The target is an FeS cluster biogenesis domain-containing protein from Bacilli.

Target sequence: MELTFSDAVIQKLNHYLKADTKIVLDFDDGVGPFSDAATCTLDASFNLDFVRPDQLTDEFNDTIKSNLGTVYVKKYSKDQMNPKMVMELNPKNLTYVLKGDSGILDENVQVINLQNQ

Starting minibinder sequence: SLLEMLFNDFRQKAREIIMEFIQTVESGQATKAEIERFMRRMRQLLNRFIHKFPHVLEAEIEQRRRQNQ

Structure prediction before any mutation:
């Protein structure tokens, strides 16, 4: 399973990347330490989180490969992903779009820097 | 209750997926690709429910404990 960030995305993400930064692709279903989703619904979305190593919990128990290095995920959230994924910028509104083999997986991925928390 | 809210949301989302697919069948557009898309969407919804249910149940139990104090 593989995630490719476009060059435009990489340029925007570089300022979050320190030597020890961990990248998390979080399926935010209201479960986990980085979640914003409502607890009582099945609404969910992908967040791309930049965290310190000490912020990774046992919940992030699987990985995917990327052109920015290892991306940590919840193992069960792979059911919501595709074998090959791309993250791009929408040029009209500059939102982050996650695309897979089956089409758009998320039209507006939230990119969150949590390293200063 | 938190459980009732989760069950109601599951029912609503499942109904939406099913009704959309029924319209595809009625319009004569239920290709193999559309059938596979429907099955994938239902599987993904069920998987979200299965993984979230224990957490909502735990929250419901804790809420009821506070009410009994």
């Amino acid at each position: 399973m593989e995630l490719t960030f476009s060059d435009a995305v990489i340029q925007k993400l570089n300022h979050y990347l320190k030597a020890d930064t961990k990248i998390v692709l979080d399926f935010d279903d209201g479960v986990g330490p980085f979640s914003d989703a409502a607890t009582c619904t099945l609404d969910a979305s992908f967040n791309l989180d930049f965290v310190r190593p000490d912020q990774l919990t046992d919940e992030f128990n699987d990985t995917i490969k990327s052109n920015l290095g290892t991306v940590y995920v919840k193992k069960y959230s792979k059911d919501q992903m595709n074998p090959k994924m791309v993250m791009e910028l929408n040029p009209k509104n500059l939102t982050y779009v996650l695309k897979g083999d089956s089409g758009i997986l998320d039209e507006n991925v939230q990119v969150i820097n949590l390293q200063n928390q | 209750s938190l459980l009732e809210m989760l069950f109601n949301d599951f029912r609503q989302k499942a109904r939406e997926i099913i009704m959309e697919f029924i319209q595809t069948v009625e319009s004569g557009q239920a290709t193999k690709a559309e059938i596979e898309r429907f099955m994938r969407r239902m599987r993904q919804l069920l998987n979200r429910f299965i993984h979230k249910f224990p957490h909502v149940l735990e929250a419901e139990i804790e809420q009821r404990r506070r009410q009994n104090q």

All structures and effects described here come from a prediction model rather than experiment, and real binding may differ.

## Design 1: positions 40 and 51

Changing the binder's arginine 40 to leucine and histidine 51 to arginine, both in helix 2, makes computed binding go up. Leu40 only grazes the target, as Arg40 did, and Arg51 rests against target Tyr76 like the histidine before it. Binder Arg37 and Asn47 gain packing on target Ser102 and Asp79, respectively. Neither substitution can be credited alone, and both enter the baseline.

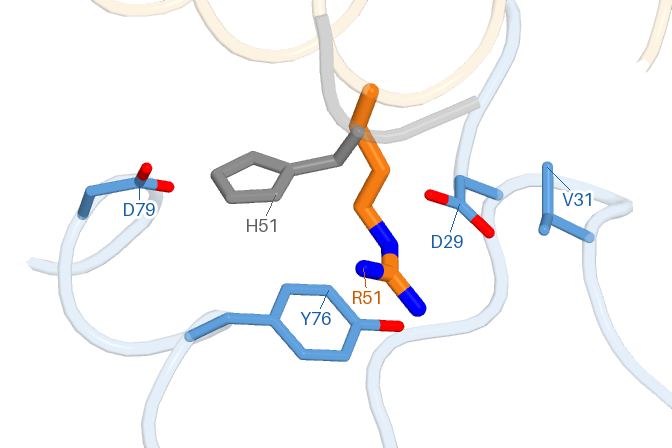
Histidine 51 to arginine near target Asp29, Val31, Tyr76 and Asp79, with the old side chain gray, the new one orange and target residues blue. The close-ups each come from a single predicted structure, whose polar contacts are dashed; the text counts only contacts that most of the models share.

## Design 2: positions 44 and 52

Glutamine 44 to tyrosine with lysine 52 to tyrosine is strongly disfavored by the calculation. In the baseline, Gln44 hydrogen bonds with target Asp79 and Gln80, and Lys52 with the backbone of target Asp29 and Thr41. Rigid rings may fit these polar sites poorly, but the model finds no reliable placement to inspect. The baseline stays.

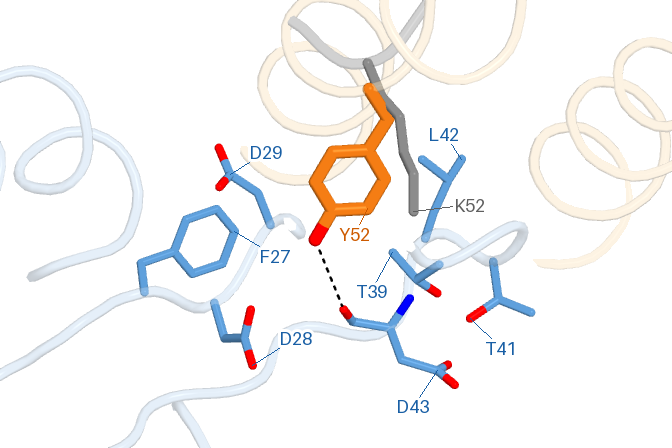
Lysine 52 to tyrosine, with target Asp29, Thr39, Thr41 and Leu42.

## Design 3: positions 44 and 51

With glutamine 44 to tyrosine and arginine 51 to aspartate, predicted affinity decreases sharply. Again the binder has no dependable pose. Tyr44, shared with design 2, is a suspect, though a short, acidic Asp51 could also lose the contact with target Tyr76 and repel nearby carboxylates. Both are dropped.

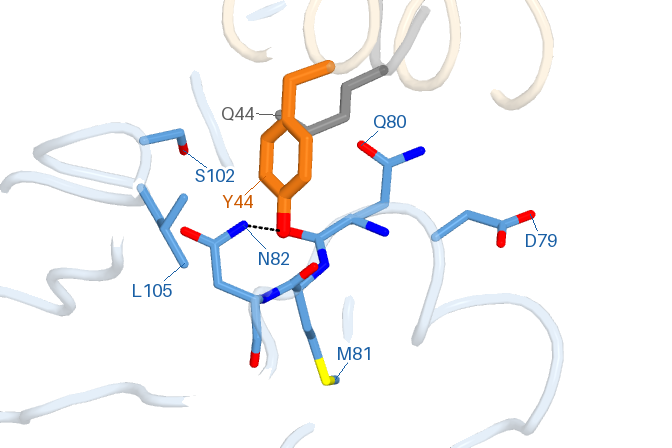
Glutamine 44 to tyrosine, with target Asp79, Gln80, Met81 and Ser102.

## Design 4: positions 10 and 36

The binder is predicted to bind more tightly with phenylalanine 10 to leucine and glutamate 36 to lysine. Leu10, in helix 1, keeps the hydrophobic contact with target Leu42. Lys36, in helix 2, makes no lasting contact here, although its charge may suit the acidic target surface. Binder Gln44 trades its hydrogen bond to target Asp79 for one to Ser102, and binder Arg51 gains one to target Tyr76. This becomes the baseline.

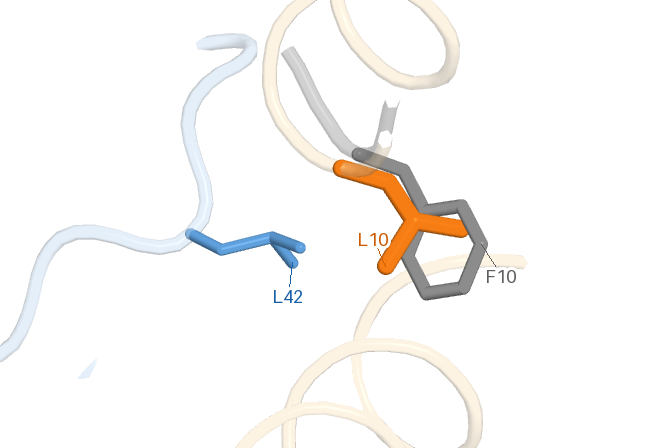
Phenylalanine 10 to leucine, beside target Leu42.

## Design 5: position 2

Leucine 2 to phenylalanine is predicted to be helpful. Both side chains lie against target Cys40 from the start of helix 1, and the larger ring probably covers it better. As the only substitution, Phe2 earns the credit and is carried forward.

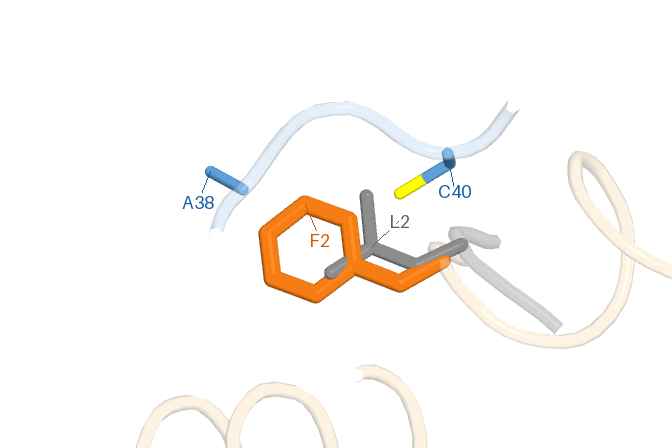
Leucine 2 to phenylalanine, with target Ala38 and Cys40.

## Design 6: positions 6 and 13

Computed binding goes down steeply with leucine 6 to isoleucine and lysine 13 to glutamate. Ile6 still touches target Leu42. Lys13, however, lay against target Leu42 and formed a salt bridge with Asp43, whereas Glu13 puts a negative charge beside that aspartate. Repulsion is the likelier cause, and the baseline stands.

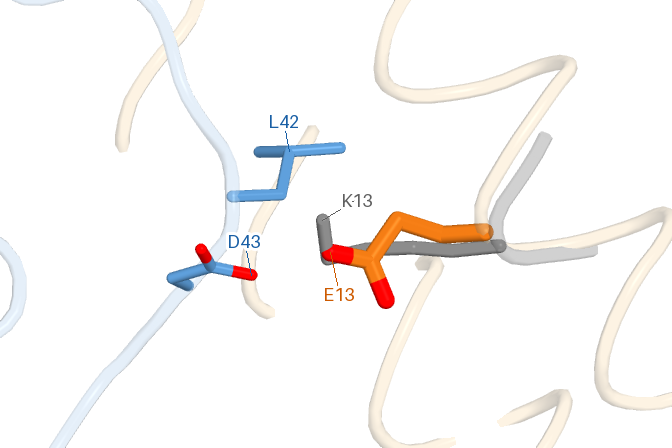
Lysine 13 to glutamate, with target Leu42 and Asp43.

## Design 7: positions 36 and 51

Lysine 36 to arginine plus arginine 51 to isoleucine is predicted to be harmful. In the current baseline, Lys36 forms a salt bridge with target Asp101, which Arg36 fails to keep despite having the same charge. Ile51 leaves target Tyr76 for Asp29, a poor partner for a nonpolar side chain. Either change could be responsible, and neither is kept.

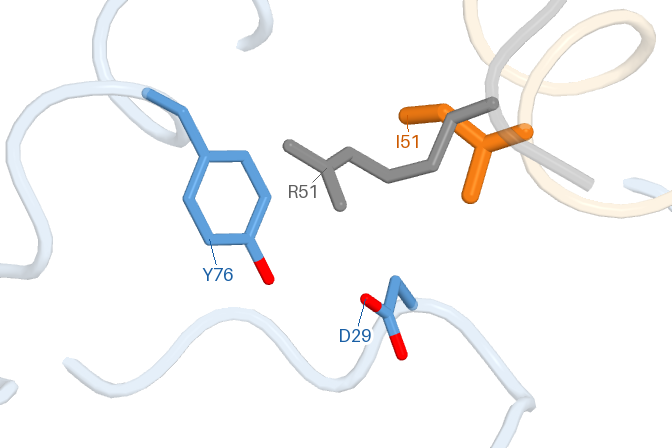
Arginine 51 to isoleucine, with target Asp29 and Tyr76.

## Design 8: positions 16 and 47

Predicted affinity increases with glutamate 16 to alanine and asparagine 47 to lysine. Lys47, in helix 2, keeps the asparagine's packing on target Asp79 and adds a salt bridge, the most plausible source of the gain. Position 16 has no stable target contact either way, though removing its negative charge could contribute. Both join the baseline.

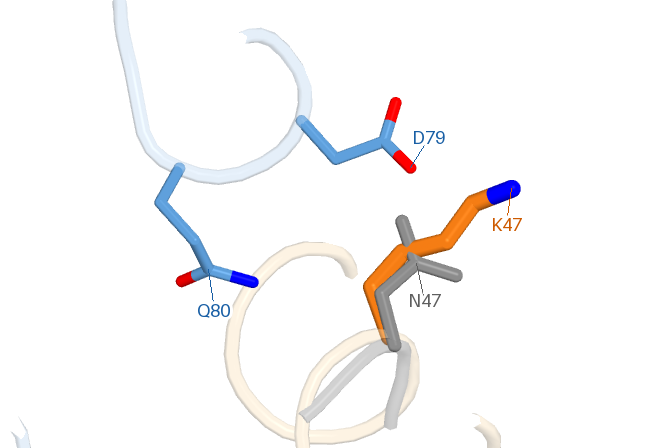
Asparagine 47 to lysine, with target Asp79 and Gln80.

## Design 9: positions 23 and 40

The calculation heavily disfavors glutamine 23 to arginine together with leucine 40 to arginine. Position 23 stays clear of the target. Arg40 replaces the leucine's packing on target Asp101 with a salt bridge, but binder Lys36 loses its own bridge to that residue, and binder Arg41 and Gln44 lose contacts with target Ser102. The new bridge seems to cost more than it brings, and the baseline is unchanged.

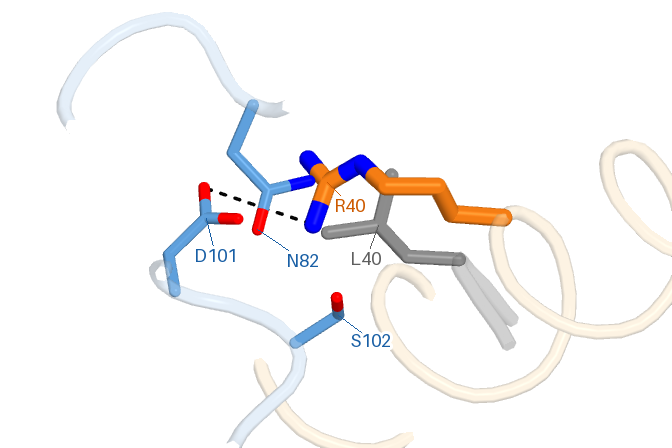
Leucine 40 to arginine, with target Asn82, Asp101 and Ser102.

## Design 10: positions 5 and 13

Methionine 5 to histidine and lysine 13 to serine give a design predicted to bind far more weakly. His5 loses the methionine's contact with target Cys40, and Ser13 is too short to reach target Leu42 or Asp43. Several helix 2 contacts with target Asp101 and Ser102 also disappear. The pair is discarded.

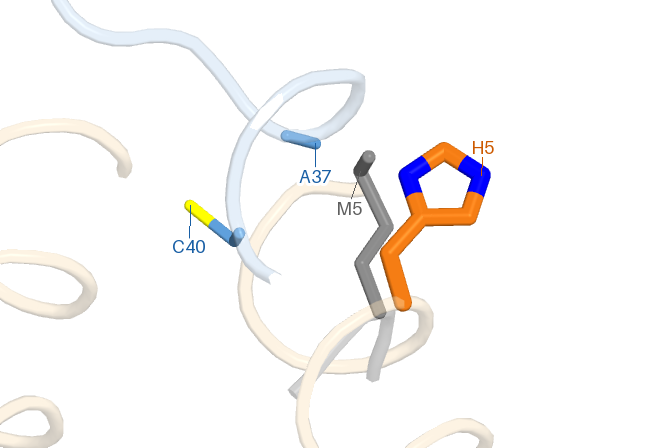
Methionine 5 to histidine, with target Ala37 and Cys40.

## Design 11: positions 2 and 40

Reverting phenylalanine 2 to leucine and leucine 40 to arginine sends computed binding well down. Leu2 still touches target Cys40 but gives up the ring favored in design 5. Arg40 lies on target Ser102 rather than Asp101, and the bridge from binder Lys36 to Asp101 vanishes as in design 9, suggesting that arginine disturbs this patch. The baseline keeps Phe2 and Leu40.

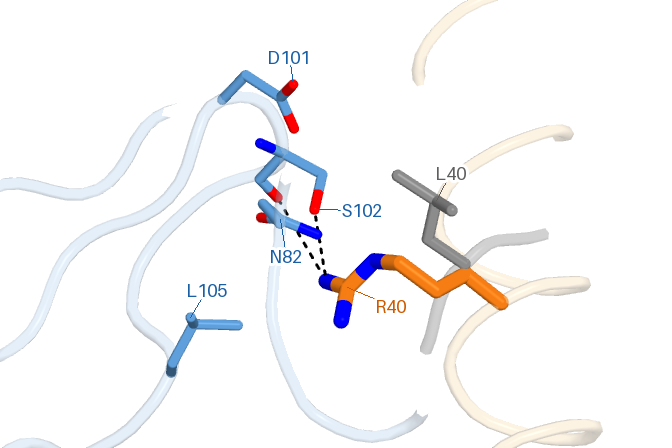
Leucine 40 to arginine, with target Asn82, Asp101, Ser102 and Leu105.

## Design 12: positions 9 and 13

Aspartate 9 to serine with lysine 13 to arginine is predicted to be very harmful. The local contacts do not explain this: Ser9 keeps the hydrogen bond to the target's Leu42 backbone and removes a negative charge near Asp43, while Arg13 retains the salt bridge to Asp43. Farther away, binder Lys36, Leu45 and Arg48 lose contacts, so the helices may sit less well. Neither substitution is adopted.

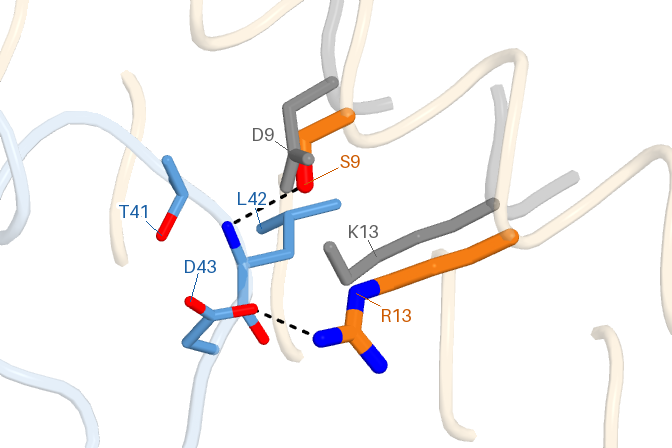
Aspartate 9 to serine and lysine 13 to arginine, with target Thr41, Leu42 and Asp43.

## Design 13: positions 9 and 51

Predicted affinity decreases greatly with aspartate 9 to leucine and arginine 51 to alanine, and the model cannot place the binder with confidence. Leucine lacks a polar side chain to bond with the target's Leu42 backbone. Alanine cannot replace Arg51, which in this baseline hydrogen bonds to target Tyr76 and forms a salt bridge with Asp29. Both losses may matter, and the baseline holds.

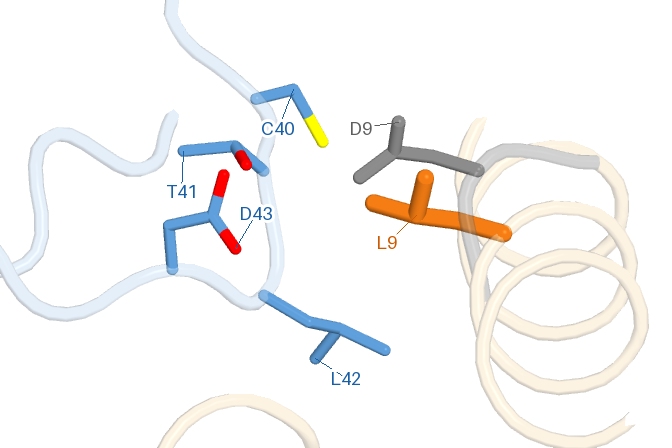
Aspartate 9 to leucine, with target Cys40, Thr41, Leu42 and Asp43.

## Design 14: positions 13 and 44

With lysine 13 to isoleucine and glutamine 44 to threonine, the binder is predicted to bind much more weakly. No trustworthy pose emerges. Isoleucine cannot pair with the charge of target Asp43, and threonine probably lacks the glutamine's reach to target Met81 and Ser102. Both are set aside.

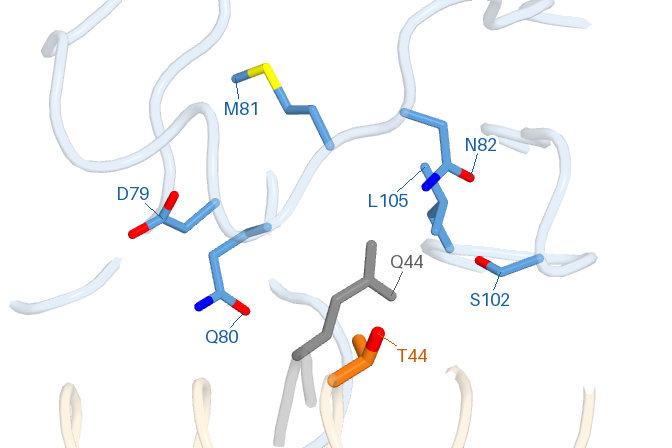
Glutamine 44 to threonine, with target Gln80, Met81 and Ser102.

## Design 15: positions 55 and 59

Histidine 55 to arginine and alanine 59 to glutamate, late in helix 2, are strongly disfavored by the calculation. Arg55 stays on target Val31 and Glu59 newly touches it, but the binder shifts, and its Lys36 and Leu40 lose target Asp101. Crowding charged side chains around the nonpolar valine may force the move. The baseline remains.

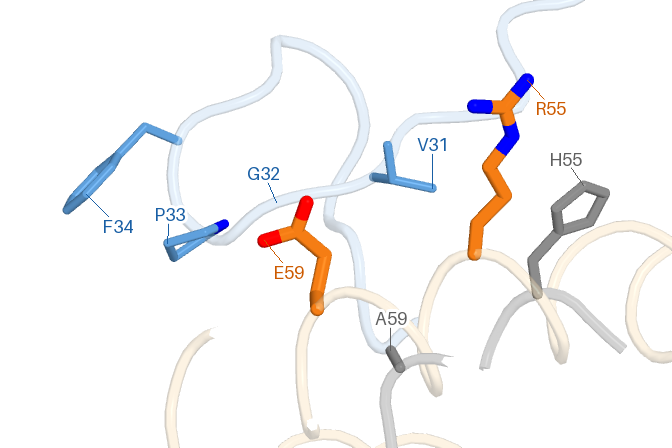
Histidine 55 to arginine and alanine 59 to glutamate, with target Val31, Gly32, Pro33 and Phe34.

## Design 16: positions 45 and 62

Computed binding goes far down with leucine 45 to glutamate and glutamate 62 to glutamine, and the binder's placement becomes uncertain. Glu62 had no regular target contact, whereas Leu45 helped enclose target Leu42. A charge in that hydrophobic cluster is the probable cause, and neither substitution is retained.

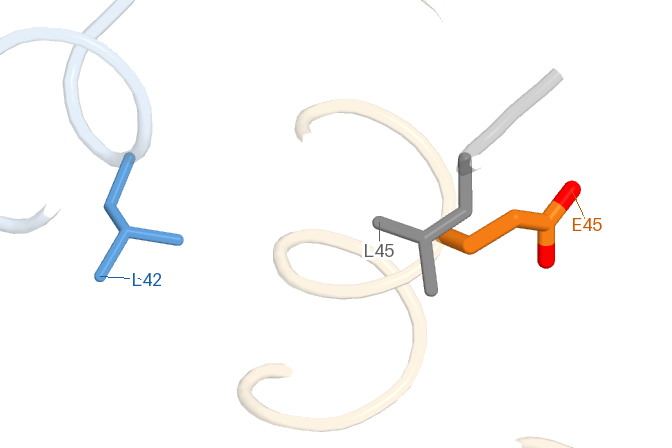
Leucine 45 to glutamate, beside target Leu42.

## Final design and target preferences

The best overall is design 8, with a confidently modelled interface and far higher predicted affinity than the start. It carries Phe2, Leu10, Ala16, Lys36, Leu40, Lys47 and Arg51.

Final sequence: SFLEMLFNDLRQKARAIIMEFIQTVESGQATKAEIKRFMLRMRQLLKRFIRKFPHVLEAEIEQRRRQNQ

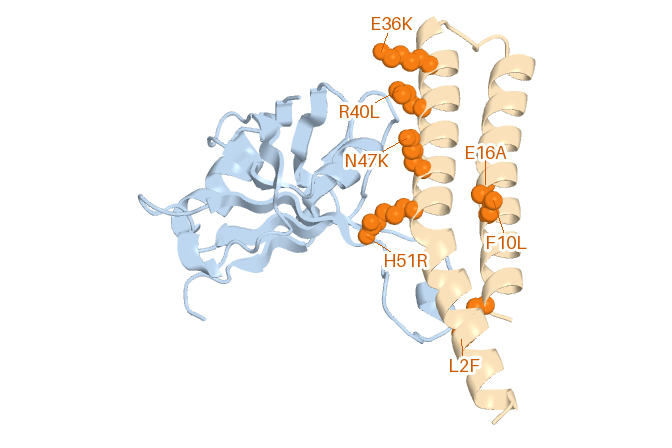
The final complex, with the target pale blue, the binder pale orange and side chains that differ from the start as orange spheres.

The predictions favor a hydrophobic cradle for target Leu42, formed by binder Leu6, Leu10, Leu45 and Phe49, with Phe2 and Met5 covering target Cys40. Only the preference for phenylalanine over leucine at position 2 is isolated by a single substitution; the rest is inferred from pairs and contacts.

Around that center, they favor long, positive side chains facing the target's aspartates: Lys13 at Asp43, Lys36 at Asp101, Lys47 at Asp79 and Arg51 at Asp29 and Tyr76. Binder Asp9, Gln44, Arg48 and Lys52 supply hydrogen bonds to the target's backbone, and His55 rests on target Val31.

The calculation disfavors designs that put a charge at position 45, tyrosine or threonine at 44, acidic or short uncharged residues at 13 or 51, or charged residues at both 55 and 59. Positive charge is not enough in itself: leucine is preferred to arginine at 40, and the designs that swap lysine for arginine at 13 or 36 are both predicted to bind more weakly.